Client: A binder tryptophan sits among aromatic side chains of my target, a SnoaL-like domain-containing protein.

The target sequence is MSTPPTTVLDRYVGLADRVVTDPAILETELANIFAPDATVDIAGTPVTGFPAILGFYRRFITMFADSRHLWQTTVDPDGTLRAEWAASFRTPDGRLGVVAGVETAELDEGGLIVSLVNTYTVPPSVRR

The starting minibinder is MSKKEMKEELKILSKALKVLEEEIDETEKKIEEGNEEYEEKLDDLNEIYWNAMIRYFAIEEEAKQ

A model of the two together, with the target as the first chain:
Amino acid sequence: MSTPPTTVLDRYVGLADRVVTDPAILETELANIFAPDATVDIAGTPVTGFPAILGFYRRFITMFADSRHLWQTTVDPDGTLRAEWAASFRTPDGRLGVVAGVETAELDEGGLIVSLVNTYTVPPSVRR
Amino acid sequence: MSKKEMKEELKILSKALKVLEEEIDETEKKIEEGNEEYEEKLDDLNEIYWNAMIRYFAIEEEAKQ
Repeated sequence: MSTPPTTVLDRYVGLADRVVTDPAILETELANIFAPDATVDIAGTPVTGFPAILGFYRRFITMFADSRHLWQTTVDPDGTLRAEWAASFRTPDGRLGVVAGVETAELDEGGLIVSLVNTYTVPPSVRR
Repeated sequence: MSKKEMKEELKILSKALKVLEEEIDETEKKIEEGNEEYEEKLDDLNEIYWNAMIRYFAIEEEAKQ
């Protein structure tokens, strides 16, 4: 039984757990995921251009000491990629949390993400 | 948003984040003391804090451009 091909959005979500404990890979991995002029909108404040995206993720991953994502991707009729995801995480000060959302990605002609939008479907629930 | 406006927003967010951290700690203390009615408040505070942190990081990076 074959599985569906791995998309660039699968690589993006799958990267999330690795970069938390190995931030040194972030620049190289994100350069193979995002177009140079891409926009990322995680929670309603977009960040545009690869240098800003890289800097944003370098800061964003500091919210976590550990994480585990589960996700499933689909392709919309217009070619837009869609990932329904859920994650558990630990904060640097030892709290445990869960969060979930949907990410959509529009691709450029070279297959890189030019627009990524996240919408939370389960807001973070965080406990000591 | 101009760079001046972004820097002003970062100051506001920084103050708000400090207040939220204090409120979260106090709410956690209430729950630890057995006041289970504070669980919903904690969830609300964590959601606000999470979104404020992400907005802070995004504006921080946009202000550098």

What surrounds that tryptophan?

Consultant: Binder Trp50 lies against target Met63, Phe64, Phe89, Val99 and Pro124, and hydrogen-bonds to Tyr120. Its helix, the binder's second, supplies most of the interface, with acidic residues meeting target arginines on either side. All structures and binding changes here are computed predictions, not measurements.

Client: True or false: the A58M variant would outperform the starting design.

Consultant: False, it is predicted to underperform badly. Binder Ala58 fits against target Thr45 and Phe56, whereas methionine leaves no reliable binding pose. The space is probably too tight for a long side chain.

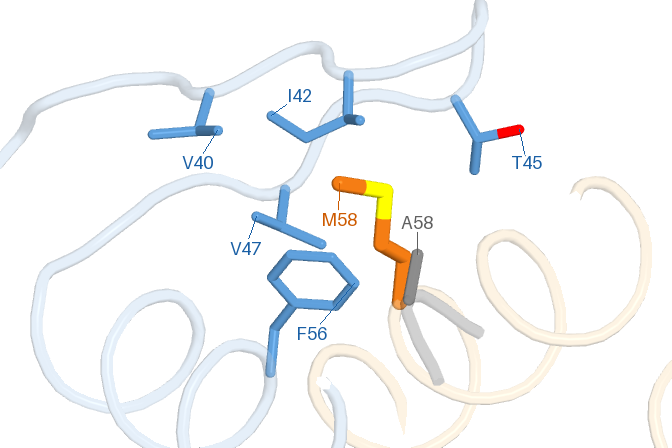
A58M near target Thr45 and Phe56, with the old side chain gray, the new one orange and target residues blue. Each close-up shows one of several predicted models, with close polar atoms joined by dashes; the text counts only contacts that most of the models share.

Client: Rate E47K as positive, negative or null for affinity.

Consultant: Strongly negative, by prediction. Binder Glu47 rests on target Pro123, while lysine only grazes Pro124, and binder Trp50 loses contact with target Val99. A positive charge may suit this arginine-bearing stretch of the target poorly.

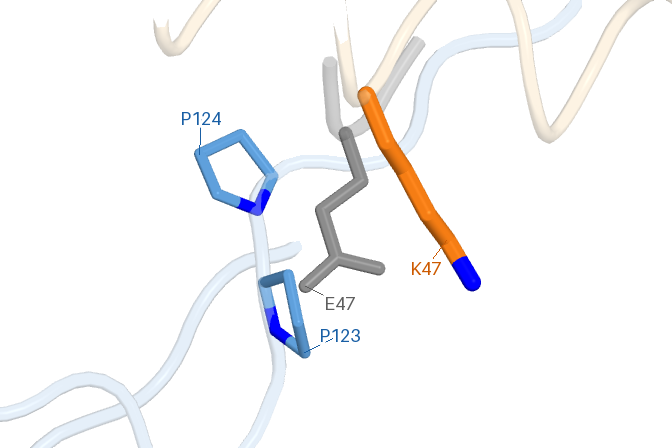
E47K beside target Pro123 and Pro124.

Client: Tell me what N46M does to affinity.

Consultant: It sharply lowers predicted affinity. Binder Asn46 touches target Val126 and hydrogen-bonds to its backbone. With methionine the binder cannot be placed confidently, perhaps because the side chain is too long.

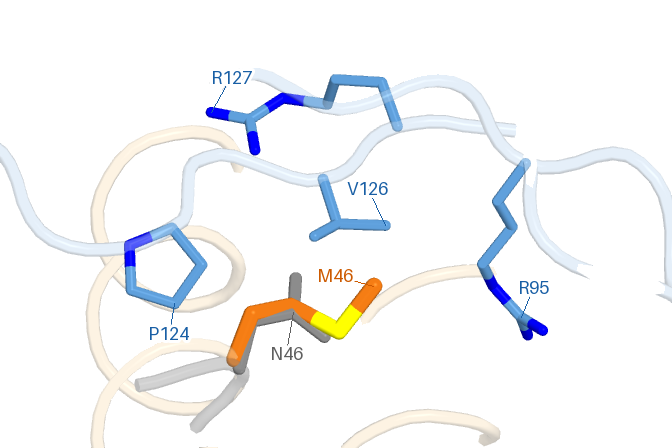
N46M laid onto the earlier design's pose, near target Pro124, Val126 and Arg127.

Client: Quick question: does N46V make it bind better?

Consultant: Yes, predicted binding goes up. Valine gives up the backbone hydrogen bond but nestles against target Ser125 as well as Val126. A compact, branched side chain seems to suit this strand. This variant becomes the running best.

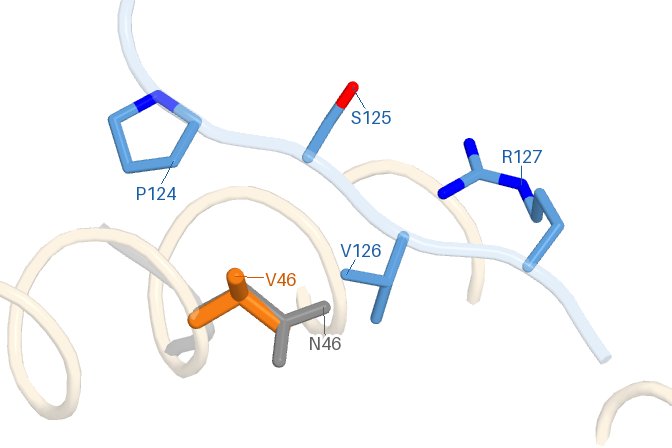
N46V beside target Ser125 and Val126.

Client: If we introduce E61A, should we expect improvement?

Consultant: Yes, improvement is expected. Binder Glu61 touches target Ala52, Gly55 and Phe56; alanine keeps Ala52 and Phe56. Binder Glu60, Glu62 and Gln65 gain packing against target Arg59, Val47 and Pro51 respectively, suggesting that the helix settles closer. E61A joins N46V in the running best.

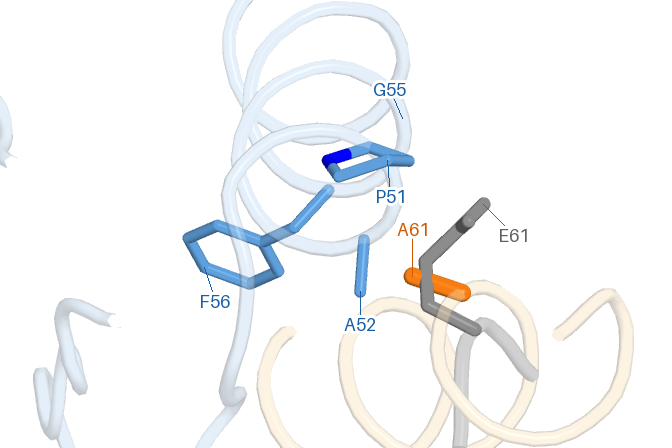
E61A facing target Ala52, Gly55 and Phe56.

Client: True or false: A61S would outperform the running best.

Consultant: False, the two are predicted to tie. Serine keeps alanine's contacts, adds target Gly55, and hydrogen-bonds to the backbone of Ala52 and Phe56. Those bonds may merely repay the cost of burying a hydroxyl, and alanine stays.

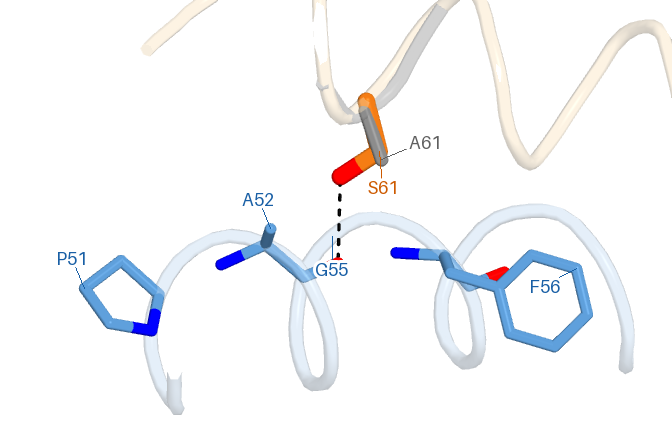
A61S with target Ala52, Gly55 and Phe56.

Client: How does R55K rate for affinity: positive, negative or null?

Consultant: Null, as modelled. Lysine still leans on target Thr45 but lacks arginine's hydrogen bond to it, and binder Glu62 slips off target Val47. Neither interaction appears essential.

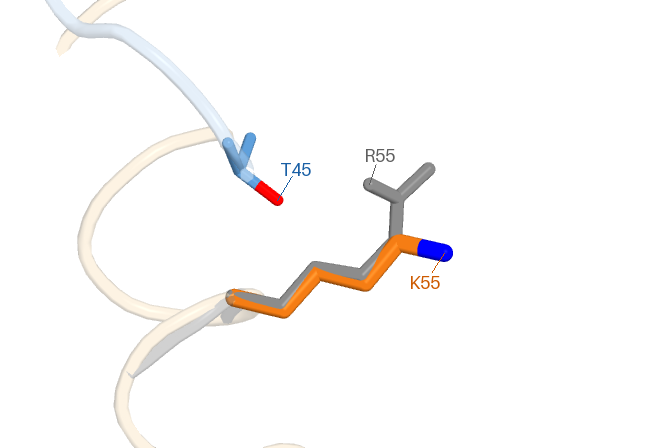
R55K next to target Thr45.

Client: What does E39Q do to affinity?

Consultant: It leaves predicted affinity about unchanged. Binder Glu39 hardly reaches target Arg127. Glutamine makes fuller contact, but binder Leu42 loses its own with that arginine, so the effects may cancel.

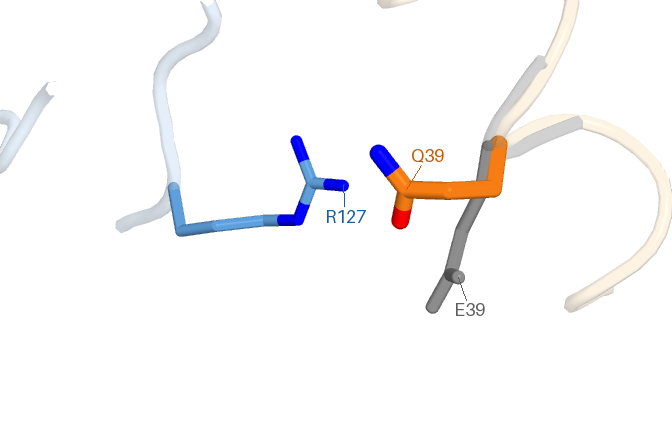
E39Q near target Arg127.

Client: Does Q65F make it bind better?

Consultant: No, predicted binding stays about the same. At the binder's last position, phenylalanine covers target Pro51 and Ala52 just as glutamine does, finding no new partner.

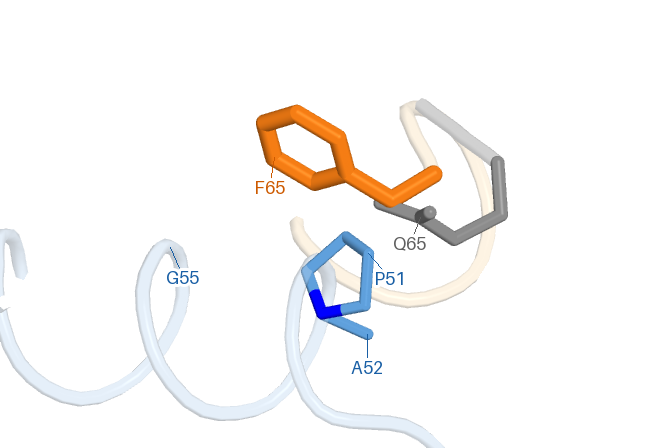
Q65F beside target Pro51 and Ala52.

Client: Should we expect an improvement from A61L?

Consultant: No, expect a large decline. Alanine's snug fit against target Ala52 and Phe56 gives way to glancing contacts with Pro51, Ala52 and Gly55. Binder Arg55 loses its packing against target Thr45, and binder Glu62 lets go of target Val47 and Thr48. Leucine probably props the helix away.

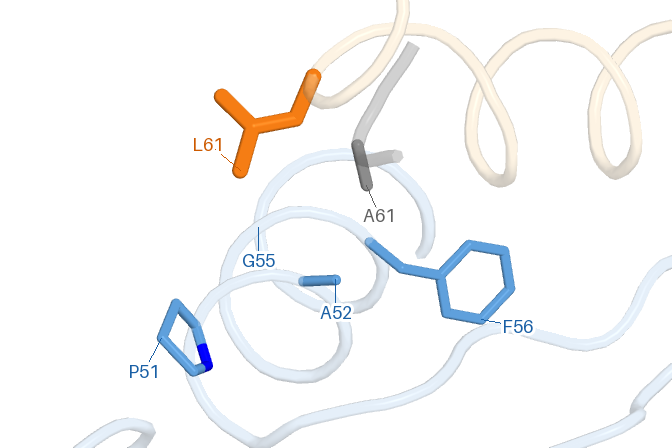
A61L facing target Pro51, Ala52, Gly55 and Phe56.

Client: True or false: I59V would beat the running best.

Consultant: False, a tie is predicted. Either side chain only brushes target Thr45, and binder Gln65 loses contact with target Pro51 at no evident cost.

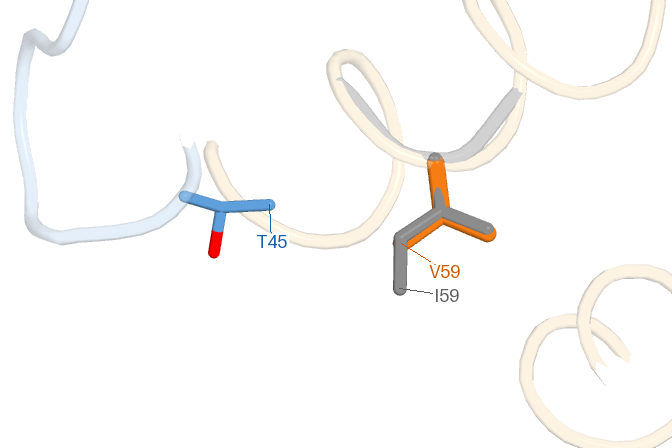
I59V near target Thr45.

Client: Rate E39D for affinity.

Consultant: Null is the prediction. Aspartate turns a marginal contact with target Arg127 into a salt bridge. That may add little because binder Asp43 already pairs with this arginine.

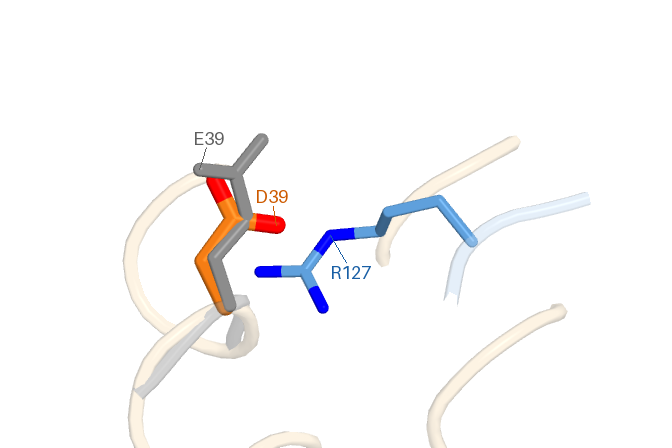
E39D beside target Arg127.

Client: Tell me how E60R affects affinity.

Consultant: It lowers predicted affinity greatly. Binder Glu60 lies along target Arg59 and forms a salt bridge with it, while arginine finds no stable partner. The pose shifts, separating binder Glu28 from target Arg128 and binder Trp50 from target Val99. Charge repulsion is a plausible cause.

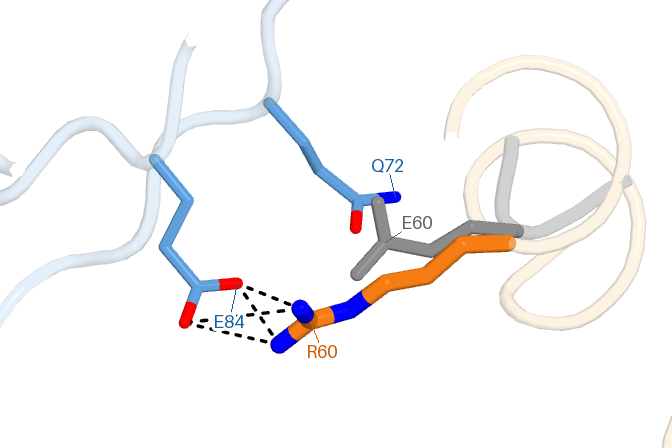
E60R with the old binder laid onto the new pose, showing target Gln72 and Glu84.

Client: Quick question: does D25R improve binding?

Consultant: No, modelled binding holds about level. Binder Asp25's salt bridge to target Arg95 dwindles to a faint contact. Binder Glu28 also pairs with Arg95, which may cushion the loss.

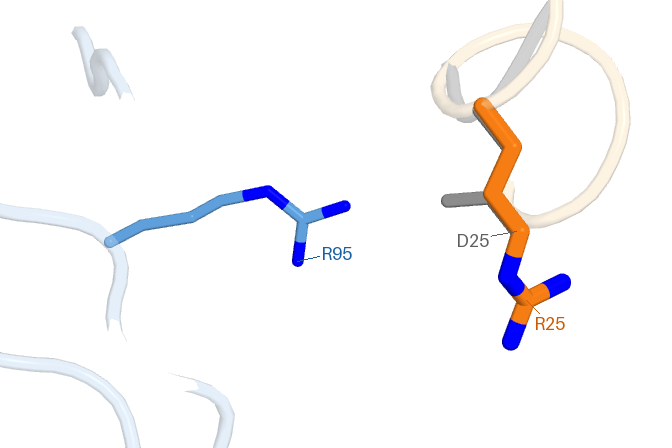
D25R near target Arg95.

Client: If we introduce I24R, should the binder improve?

Consultant: No, expect no meaningful change. Isoleucine scarcely meets target Arg95; arginine lies against it but brings like charges together, possibly offsetting the added contact. Binder Gln65 also loses target Pro51.

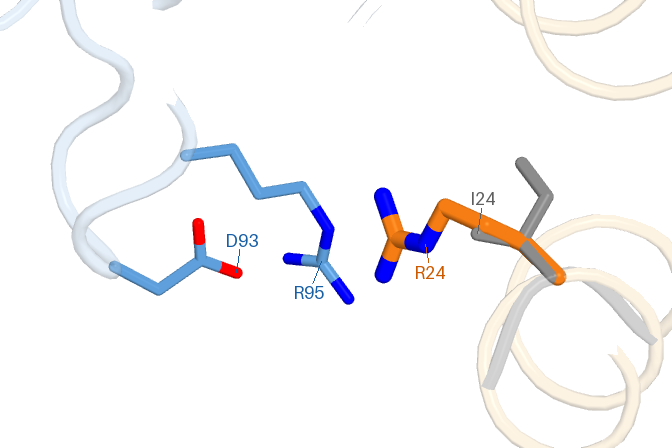
I24R with target Asp93 and Arg95.

Client: True or false: E39A would outperform the running best.

Consultant: False, they are expected to tie. Alanine, like glutamate, only skims target Arg127, while binder Glu28 gains packing against target Arg95. The side chain at binder position 39 seems to matter little.

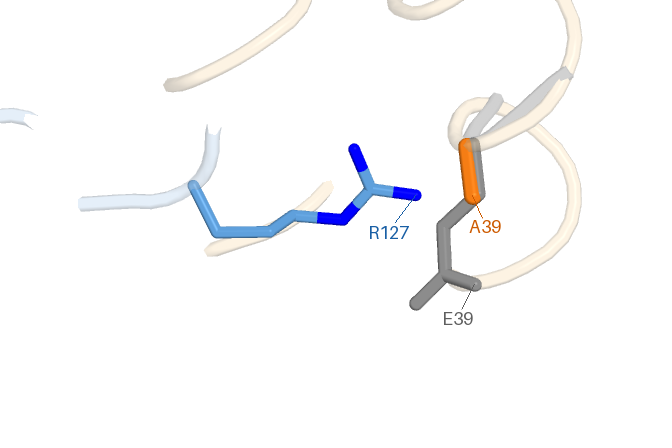
E39A next to target Arg127.

Client: Is A61Y positive, negative or null for affinity?

Consultant: Strongly negative, the prediction says. Where alanine tucks against target Ala52 and Phe56, tyrosine yields no trustworthy pose. As with leucine, bulk is the likely problem.

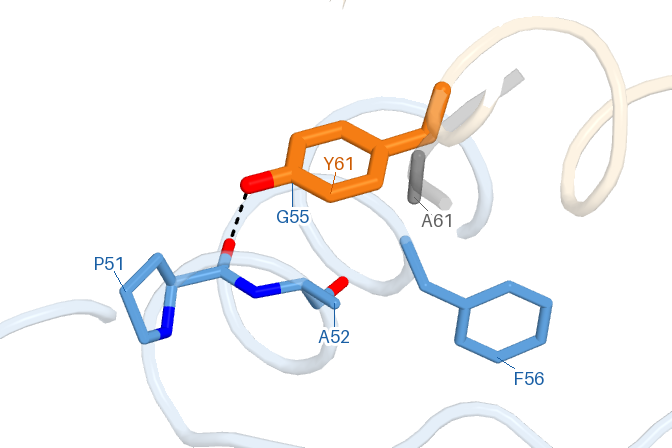
A61Y near target Ala52, Gly55 and Phe56.

Client: What does Q65V do to affinity?

Consultant: It leaves computed affinity essentially unchanged. Valine takes over glutamine's contacts with target Pro51 and Ala52, so the binder's tip appears tolerant.

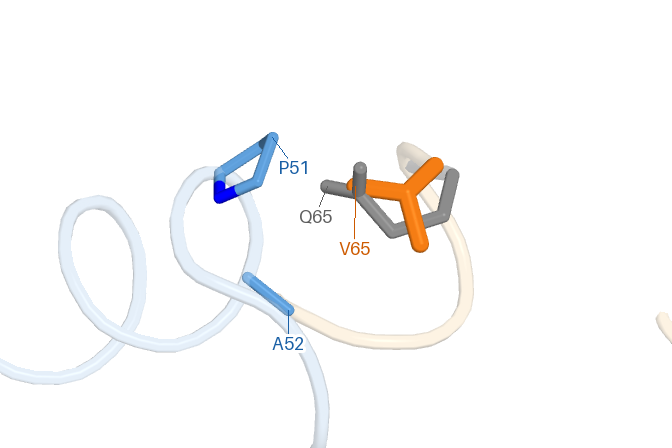
Q65V beside target Pro51 and Ala52.

Client: Does E62Q make it bind better?

Consultant: No, predicted binding stays much the same. Glutamine still touches target Val47, and the backbone hydrogen bond moves from target Thr48 to Pro46. The charge seems unnecessary here.

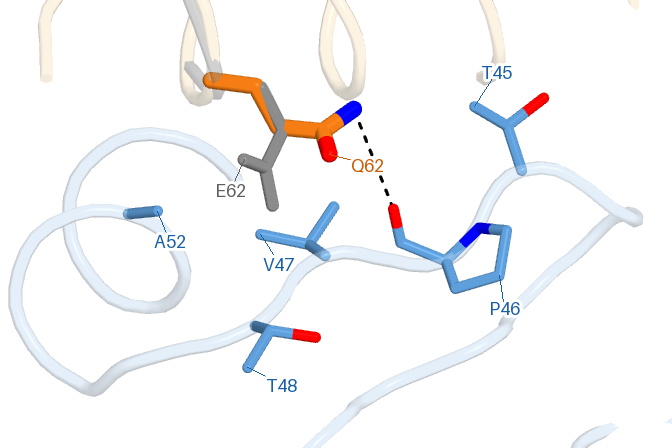
E62Q along target Pro46, Val47 and Thr48.

Client: Which design is best overall?

Consultant: The variant with the mutations N46V/E61A, which is predicted to bind far better than the start, with a confidently modelled interface.

Its sequence is MSKKEMKEELKILSKALKVLEEEIDETEKKIEEGNEEYEEKLDDLVEIYWNAMIRYFAIEAEAKQ

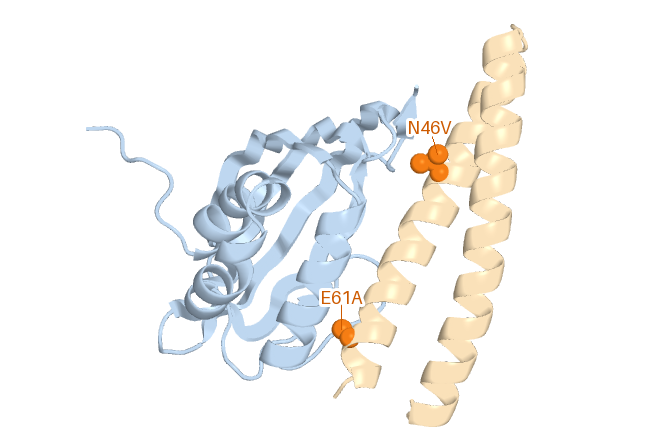
The final complex, with the target pale blue, the binder pale orange and the N46V/E61A side chains as orange spheres.

Client: What does this target want from a binder?

Consultant: The predictions favor a helix with a hydrophobic face. Binder Trp50, Met53, Ile54 and Phe57 cover the target patch around Phe56, Phe60, Met63 and Tyr120, though no mutation tests them. Beside that core, the binder does best with a compact valine at 46, alanine at 58, and alanine or serine at 61. Methionine at 46 or 58 and leucine or tyrosine at 61 are strongly disfavored.

The predictions also favor keeping binder Glu47 beside target Pro123 and binder Glu60 paired with target Arg59, and avoiding positive charges at both positions. Binder positions 24, 25, 39, 55, 59, 62 and 65 tolerate the mutations tried without gaining from them, even where a new salt bridge forms.